# Designing a nanobody against a bacterial ASCH domain-containing protein

Target, an ASCH domain-containing protein from bacteria: MDALIILKEPLDKILSGKKTWEIRGKRCHKRGKIALIESKSGTIVGTAELVDCVGPLTVAEFNKNAKKAGASPLKSKSDFYYEATYAWVLKNAKRFKKPIKYKHKRGVVIWHPVDI

Starting nanobody, numbered sequentially along the chain: QVQLVESGGGLVRPGGSLRLSCAASGSTFSDFLMGWYRQAPGKQRELVARIRPDGTTIYADSVKGRFTISRDNAKNAVYLQMNSLKPEDTAVYYCNALTHSSDHKHYWGQGTQVTVSS

In silico complex, binder last:
Amino acid sequence: MDALIILKEPLDKILSGKKTWEIRGKRCHKRGKIALIESKSGTIVGTAELVDCVGPLTVAEFNKNAKKAGASPLKSKSDFYYEATYAWVLKNAKRFKKPIKYKHKRGVVIWHPVDI
Amino acid sequence: QVQLVESGGGLVRPGGSLRLSCAASGSTFSDFLMGWYRQAPGKQRELVARIRPDGTTIYADSVKGRFTISRDNAKNAVYLQMNSLKPEDTAVYYCNALTHSSDHKHYWGQGTQVTVSS
């Protein structure tokens, strides 16, 4: 199973169901169940299902869906972090009762293979 | 969380120069997309300049060639060098930080007044 590393604050929003759009700078072709790693924890804290990728997003499209991203509306395209902005659409996020240790592989950038 | 404190504003004559500073605290500064915005009375806040973690810069057309944004990651600071100031540059200037966090969170300072007047 492939895992995605996410910072604690946005990850907590995903696991609580408040955030379904994971904002990234690249189009995603992966679909299905993924593991969720909390950044700097060394642990897998849950799973979600990657069901779609939307983008590149305009400011209007981002703002219409800002709540799904767990974000505030932007004033202009210069407020984007990325040159091209995509939403990786998640559903069925589930927090584990106990975090699972994972071993970080060097040279892996986005997707981290894990045995769970 | 991130706290931003601007300084260096003031009164200056047309053609003069000012250097604004923004001190950042809290999080890892080197990952932030940093910027300066301004708001003149009765106008909406507008982007002035932005600097990425890799040092790449963007400027509003109205300030190109006159203003220079820079950052010092060791000092957690961002600067705006403003040269050849015009009365139209009169505004409150705000420091802005945008984290790479996937929720696109913006942090704002309280602003510093710049007045360009004879």

All structures and outcomes here are computational predictions, not experimental measurements.

## Step 1: H100P/H104G

H100P/H104G is predicted to destabilize the complex. In the binder's CDR3, H100 rests against target L7 and Y81, while H104 lies among target I23, F62, F80, Y81 and Y82 and hydrogen-bonds to the Y81 backbone. Losing both rings may leave this largely nonpolar surface poorly covered, but the variant has no reliable pose to confirm that.

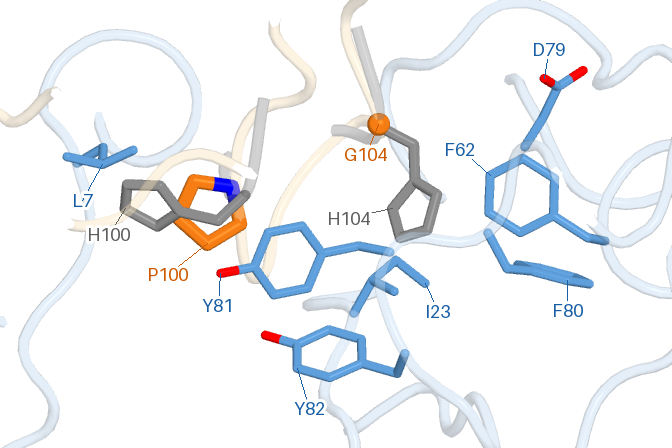
H100P/H104G near target L7, F62 and Y81, with old side chains gray, new ones orange and target residues blue. Each close-up shows one of several predicted models, with close polar atoms joined by dashes; the text follows the consensus of the predictions, so the two can differ.

## Step 2: L98W/H106Q

L98W/H106Q comes out behind in the prediction. In CDR3, L98 touches target Y81, and H106 lies against target D79, hydrogen-bonding to its backbone. Tryptophan may be too bulky and glutamine too flexible, though the new contacts are uncertain. The starting design remains the baseline.

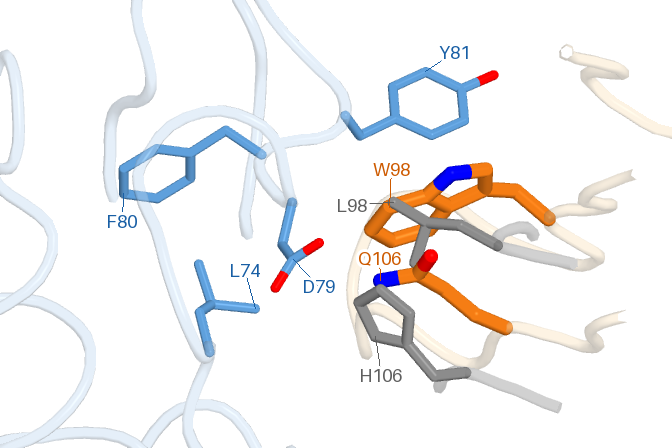
L98W/H106Q beside target D79, F80 and Y81.

## Step 3: L33A/R52Y/D103A

L33A/R52Y/D103A is predicted to stabilize the complex and becomes the baseline. A33 in CDR1 still touches target Y81. Y52 in CDR2 keeps arginine's hydrogen bond to the Y81 backbone and adds packing against that residue, a plausible gain. In CDR3, A103 gives up a salt bridge with target K13, while binder D31 gains one with target K40. No single replacement can be credited.

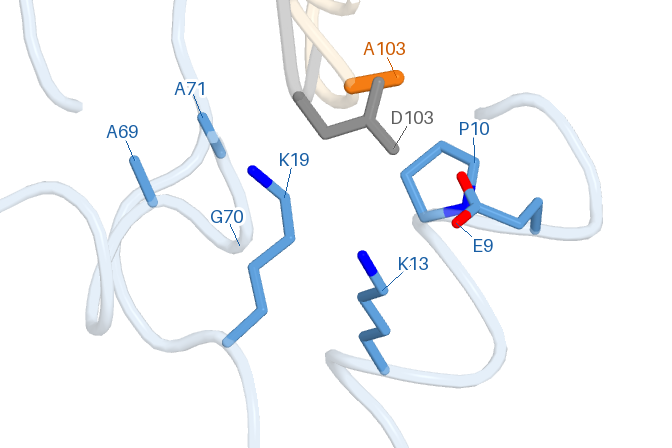
D103A near target E9, K13, G70 and A71.

## Step 4: T28S/H100K/H104G

With T28S/H100K/H104G, the design falls far behind in the prediction. T28 in CDR1 has no persistent contact, so CDR3 is the likelier cause. Lysine brings charge near target L7 and Y81, and glycine removes the ring against target I23, F62 and F80. The model cannot place this variant reliably.

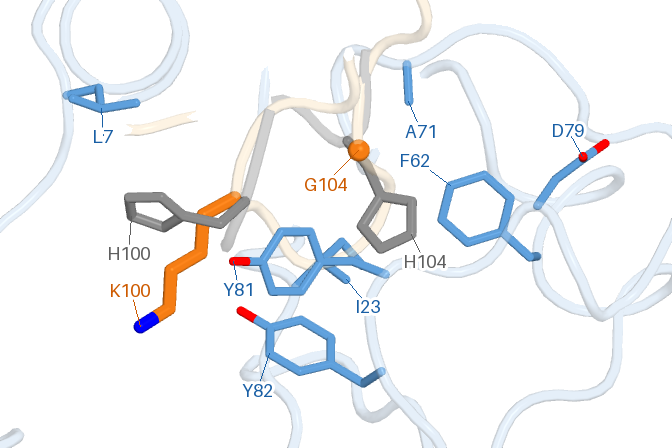
H100K/H104G laid onto the baseline pose, near target L7, F62 and Y81.

## Step 5: R50I/T99L/S101M

R50I/T99L/S101M is predicted to destabilize the complex greatly. R50 in CDR2 hydrogen-bonds to the backbone of target S78 and F80, which an isoleucine side chain cannot do. T99 and S101 in CDR3 only graze the target. Losing the arginine's bonds is a reasonable suspect, although no dependable pose emerges.

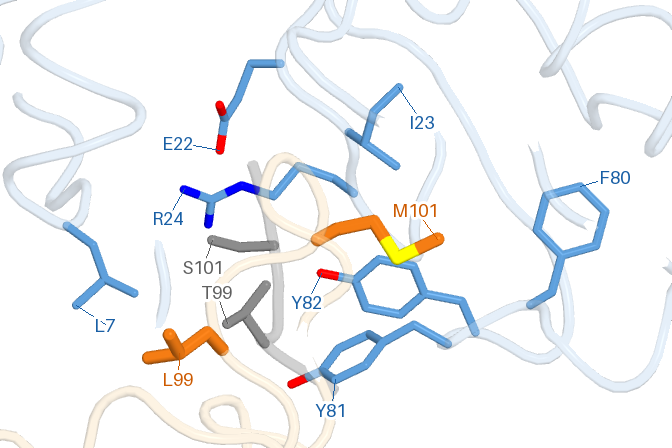
T99L/S101M near target L7, I23, R24 and Y82.

## Step 6: H100M/H104K/H106N

The prediction puts H100M/H104K/H106N far behind. All the CDR3 histidines go at once, including those bonded to the backbone of target Y81 and D79. Lysine may be ill suited to nonpolar target I23 and F62, and asparagine may not reach D79, but the variant's placement is unresolved.

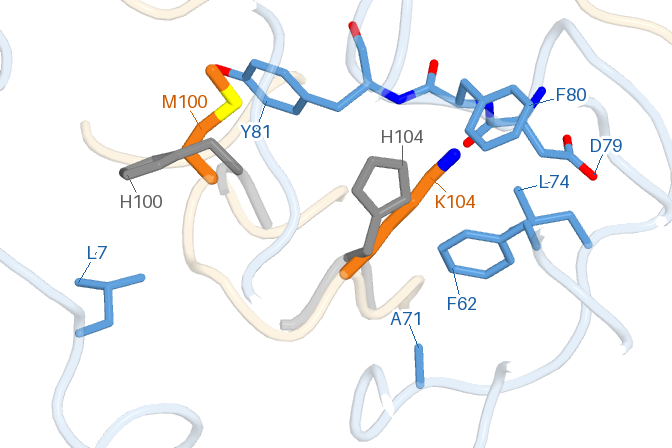
H100M/H104K laid onto the baseline pose, near target L7, F62 and Y81.

## Step 7: H100S/H104L/K105P

H100S/H104L/K105P leaves predicted stability about level, and the baseline stays. S100 sits against target Y81 and Y82, L104 shifts to target E9, and position 105 still lacks a lasting contact. Binder S102 leaves target P10 and K19, taking over the I23 and F62 surface and bonding to the A69 backbone. CDR3 apparently can rearrange to compensate for losing H104.

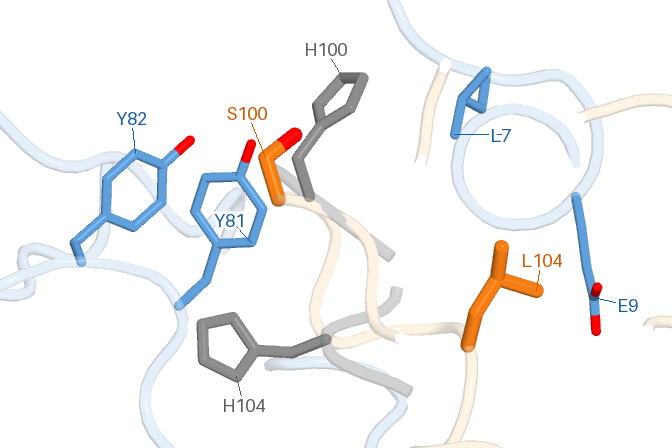
H100S/H104L near target L7, E9, Y81 and Y82, with the old binder laid onto the new pose.

## Step 8: A33S/R50P/L98F

A large destabilization is predicted for A33S/R50P/L98F, and no trustworthy pose results. Binder A33 and L98 both touch target Y81, where serine adds polarity and phenylalanine adds bulk. Proline cannot supply R50's hydrogen bonds to target S78 and F80, and may distort the binder's strand. Any of these could contribute.

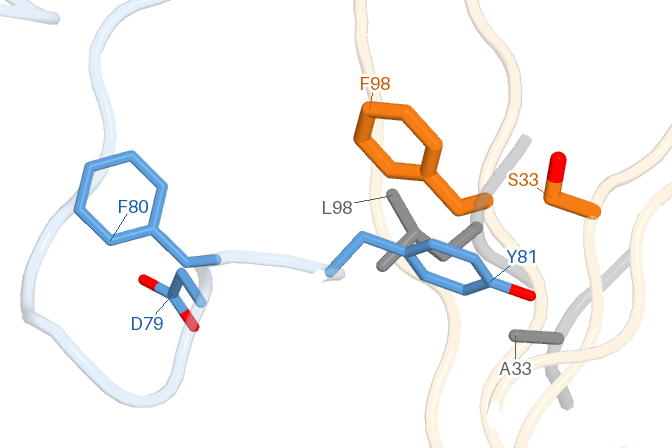
A33S/L98F beside target D79, F80 and Y81.

## Step 9: T99K/S101E/S102R

T99K/S101E/S102R comes out far behind in the prediction. Binder S102 fits against target P10 and hydrogen-bonds to target K19 and E22, while T99 and S101 make only glancing contact. Long, charged side chains may crowd this stretch of CDR3, though their positions cannot be established.

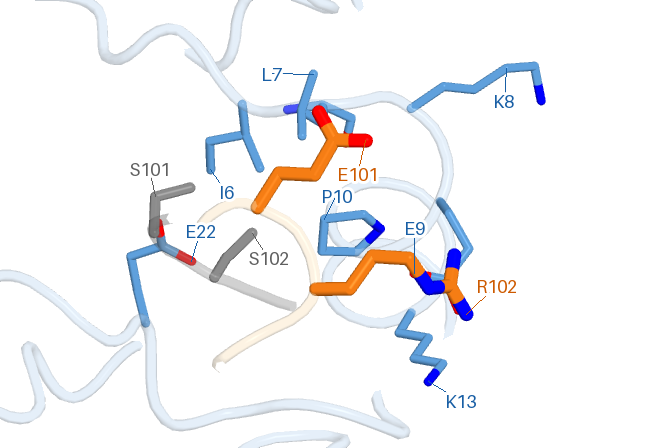
S101E/S102R laid onto the baseline pose, near target E9, P10, K13 and E22.

## Step 10: T99L/H100P/K105N

T99L/H100P/K105N comes out ahead in the prediction and is carried forward. L99 reaches target L7, and P100 settles against target L7 and Y81, which histidine had come to touch only lightly. N105 brushes the target around E9 and K13. Better nonpolar packing probably helps. H100P and T99L were part of the setbacks in steps 1 and 5, so the accompanying residues evidently matter.

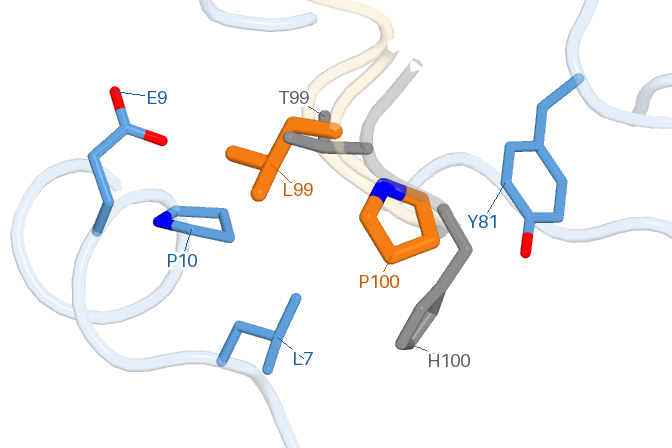
T99L/H100P beside target L7, E9, P10 and Y81.

## Step 11: R50K/N105D

R50K/N105D is predicted to destabilize the complex sharply. K50 preserves the hydrogen bonds to target S78 and F80. D105 forms a salt bridge with target K13 but also approaches negatively charged target E9. Binder S101 gains a bond to target E22, while H104 loses its hold on target Y81 and Y82. Repulsion and lost packing may outweigh the gains.

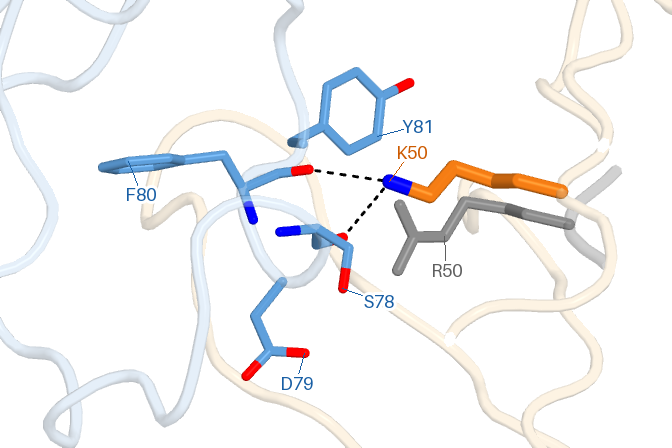
R50K beside target S78, D79, F80 and Y81.

## Step 12: D31M/P53Y/S102V

D31M/P53Y/S102V trails far behind in the prediction, without a credible pose. Methionine in CDR1 cannot keep D31's salt bridge with target K40, and valine lacks S102's hydroxyl for bonding near target E22. Tyrosine also adds bulk in CDR2, where P53 only skims target Y81. The polar losses are a plausible cause.

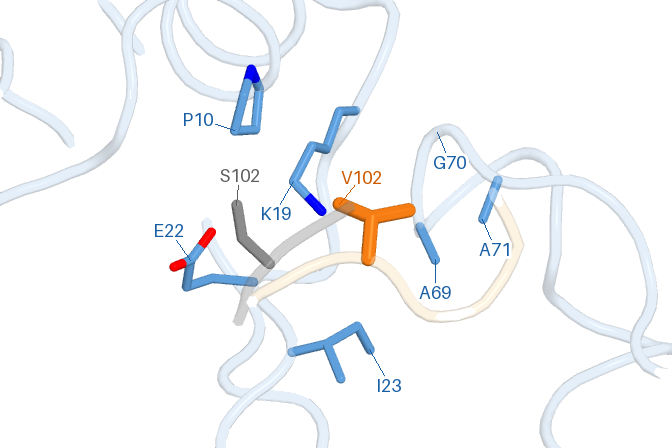
S102V laid onto the baseline pose, near target P10, K19 and E22.

## Step 13: Y52F/L98F/S102L

For Y52F/L98F/S102L, the predicted destabilization is large. Binder Y52 and S102 lose hydroxyls that likely serve their bonds to the target's Y81 backbone and E22, and position 98 grows beside target Y81. With no settled pose, lost bonds cannot be distinguished from crowding.

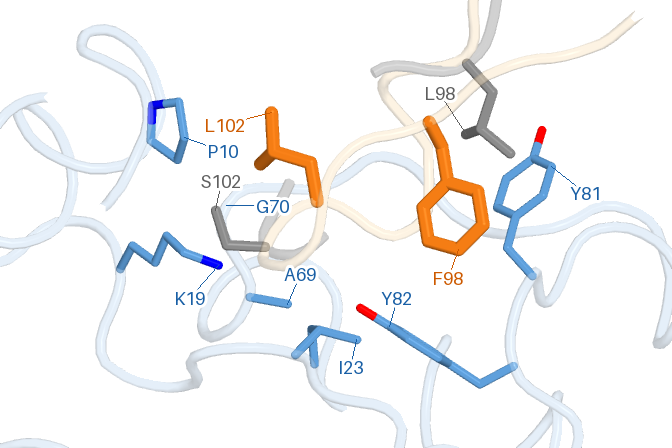
L98F/S102L near target P10, K19, Y81 and Y82.

## Step 14: P53T/H104G

P53T/H104G is predicted to stabilize the complex and becomes the baseline. T53, like proline, only grazes target Y81. G104 surrenders histidine's packing and hydrogen bond, yet binder A103 now covers target I23 and F62. Binder S101 takes over S102's contacts with target P10 and K19, and S30 bonds to target K40. Glycine may let this CDR3 resettle, although it did not pay off with different neighbors in steps 1 and 4, and T53 may contribute.

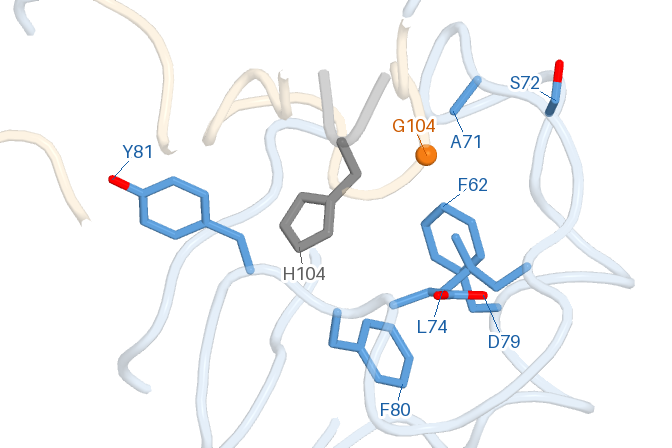
H104G near target F62, A71, S72 and L74.

## Step 15: L99M/S101R/N105D

In the prediction, L99M/S101R/N105D comes out behind. M99 retains leucine's contacts with target L7, E9 and P10. R101 keeps the backbone pairing with target I23 and gains a bond to target Y82, but loses serine's contacts with target P10, K19 and E22 and approaches positively charged target R24. D105 again pairs with target K13 while sitting near E9. Both like-charge encounters probably hurt.

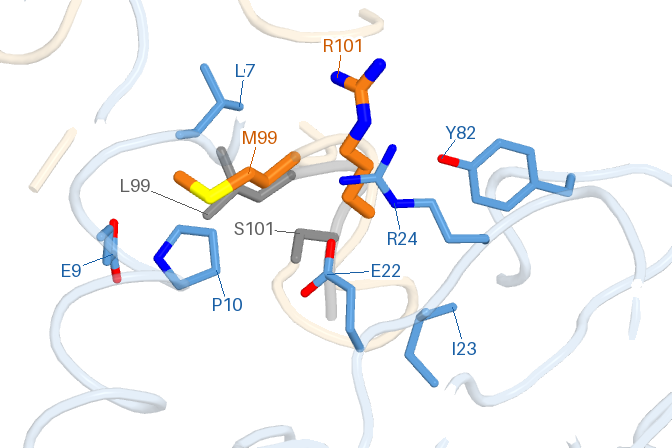
L99M/S101R near target P10, E22, I23 and R24.

## Step 16: L98F/P100Y/A103G

L98F/P100Y/A103G is predicted to destabilize the complex substantially. F98 extends its contact to target F80, and Y100 still meets target L7 and Y81. G103, however, loosens alanine's packing against target I23 and F62, and binder S101 loses target P10, K19 and E22. The larger rings or the added flexibility may displace the loop.

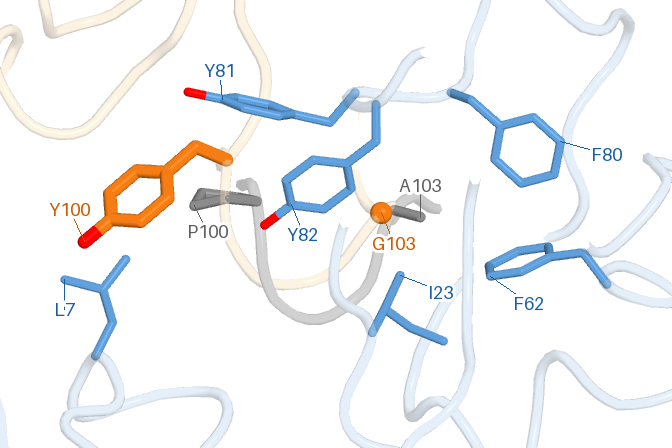
P100Y/A103G near target L7, I23, F62 and Y81.

## What this target wants from a binder

The best design comes from step 14 and carries L33A/R52Y/P53T/T99L/H100P/D103A/H104G/K105N. It is far ahead of the start in the prediction, with moderate confidence in its modelled interface.

Final nanobody: QVQLVESGGGLVRPGGSLRLSCAASGSTFSDFAMGWYRQAPGKQRELVARIYTDGTTIYADSVKGRFTISRDNAKNAVYLQMNSLKPEDTAVYYCNALLPSSAGNHYWGQGTQVTVSS

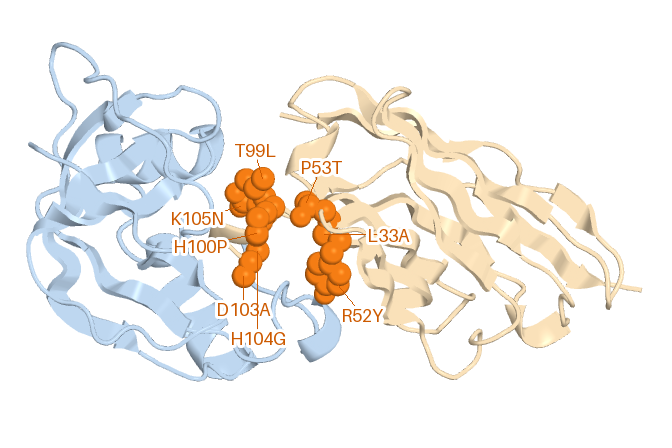
The final complex, with the target pale blue, the binder pale orange and side chains that differ from the start as orange spheres.

The predictions favor close packing around target Y81 and L7, supplied by binder A33, Y52, L98, L99 and P100, with a small nonpolar A103 against target I23 and F62. Flexible G104 suits this particular loop.

They also favor polar groups around that packing. Binder R50, Y52 and H106 hydrogen-bond to the target backbone from S78 to Y81, supported by framework Y37 at target D79 and L47 at target S78. A compact S101 bonds to target K19, E22 and I23, and S102 to target A69. Binder S30 and acidic D31 engage target K40, while Y107 bonds to target E9.

The predictions argue against aromatic bulk at binder position 98, larger residues at 101 or 102, replacing R50, and charges that face their like, as with D105 near target E9 or R101 near target R24. Every replacement was tested alongside others, so these preferences are inferences that depend on the surrounding sequence.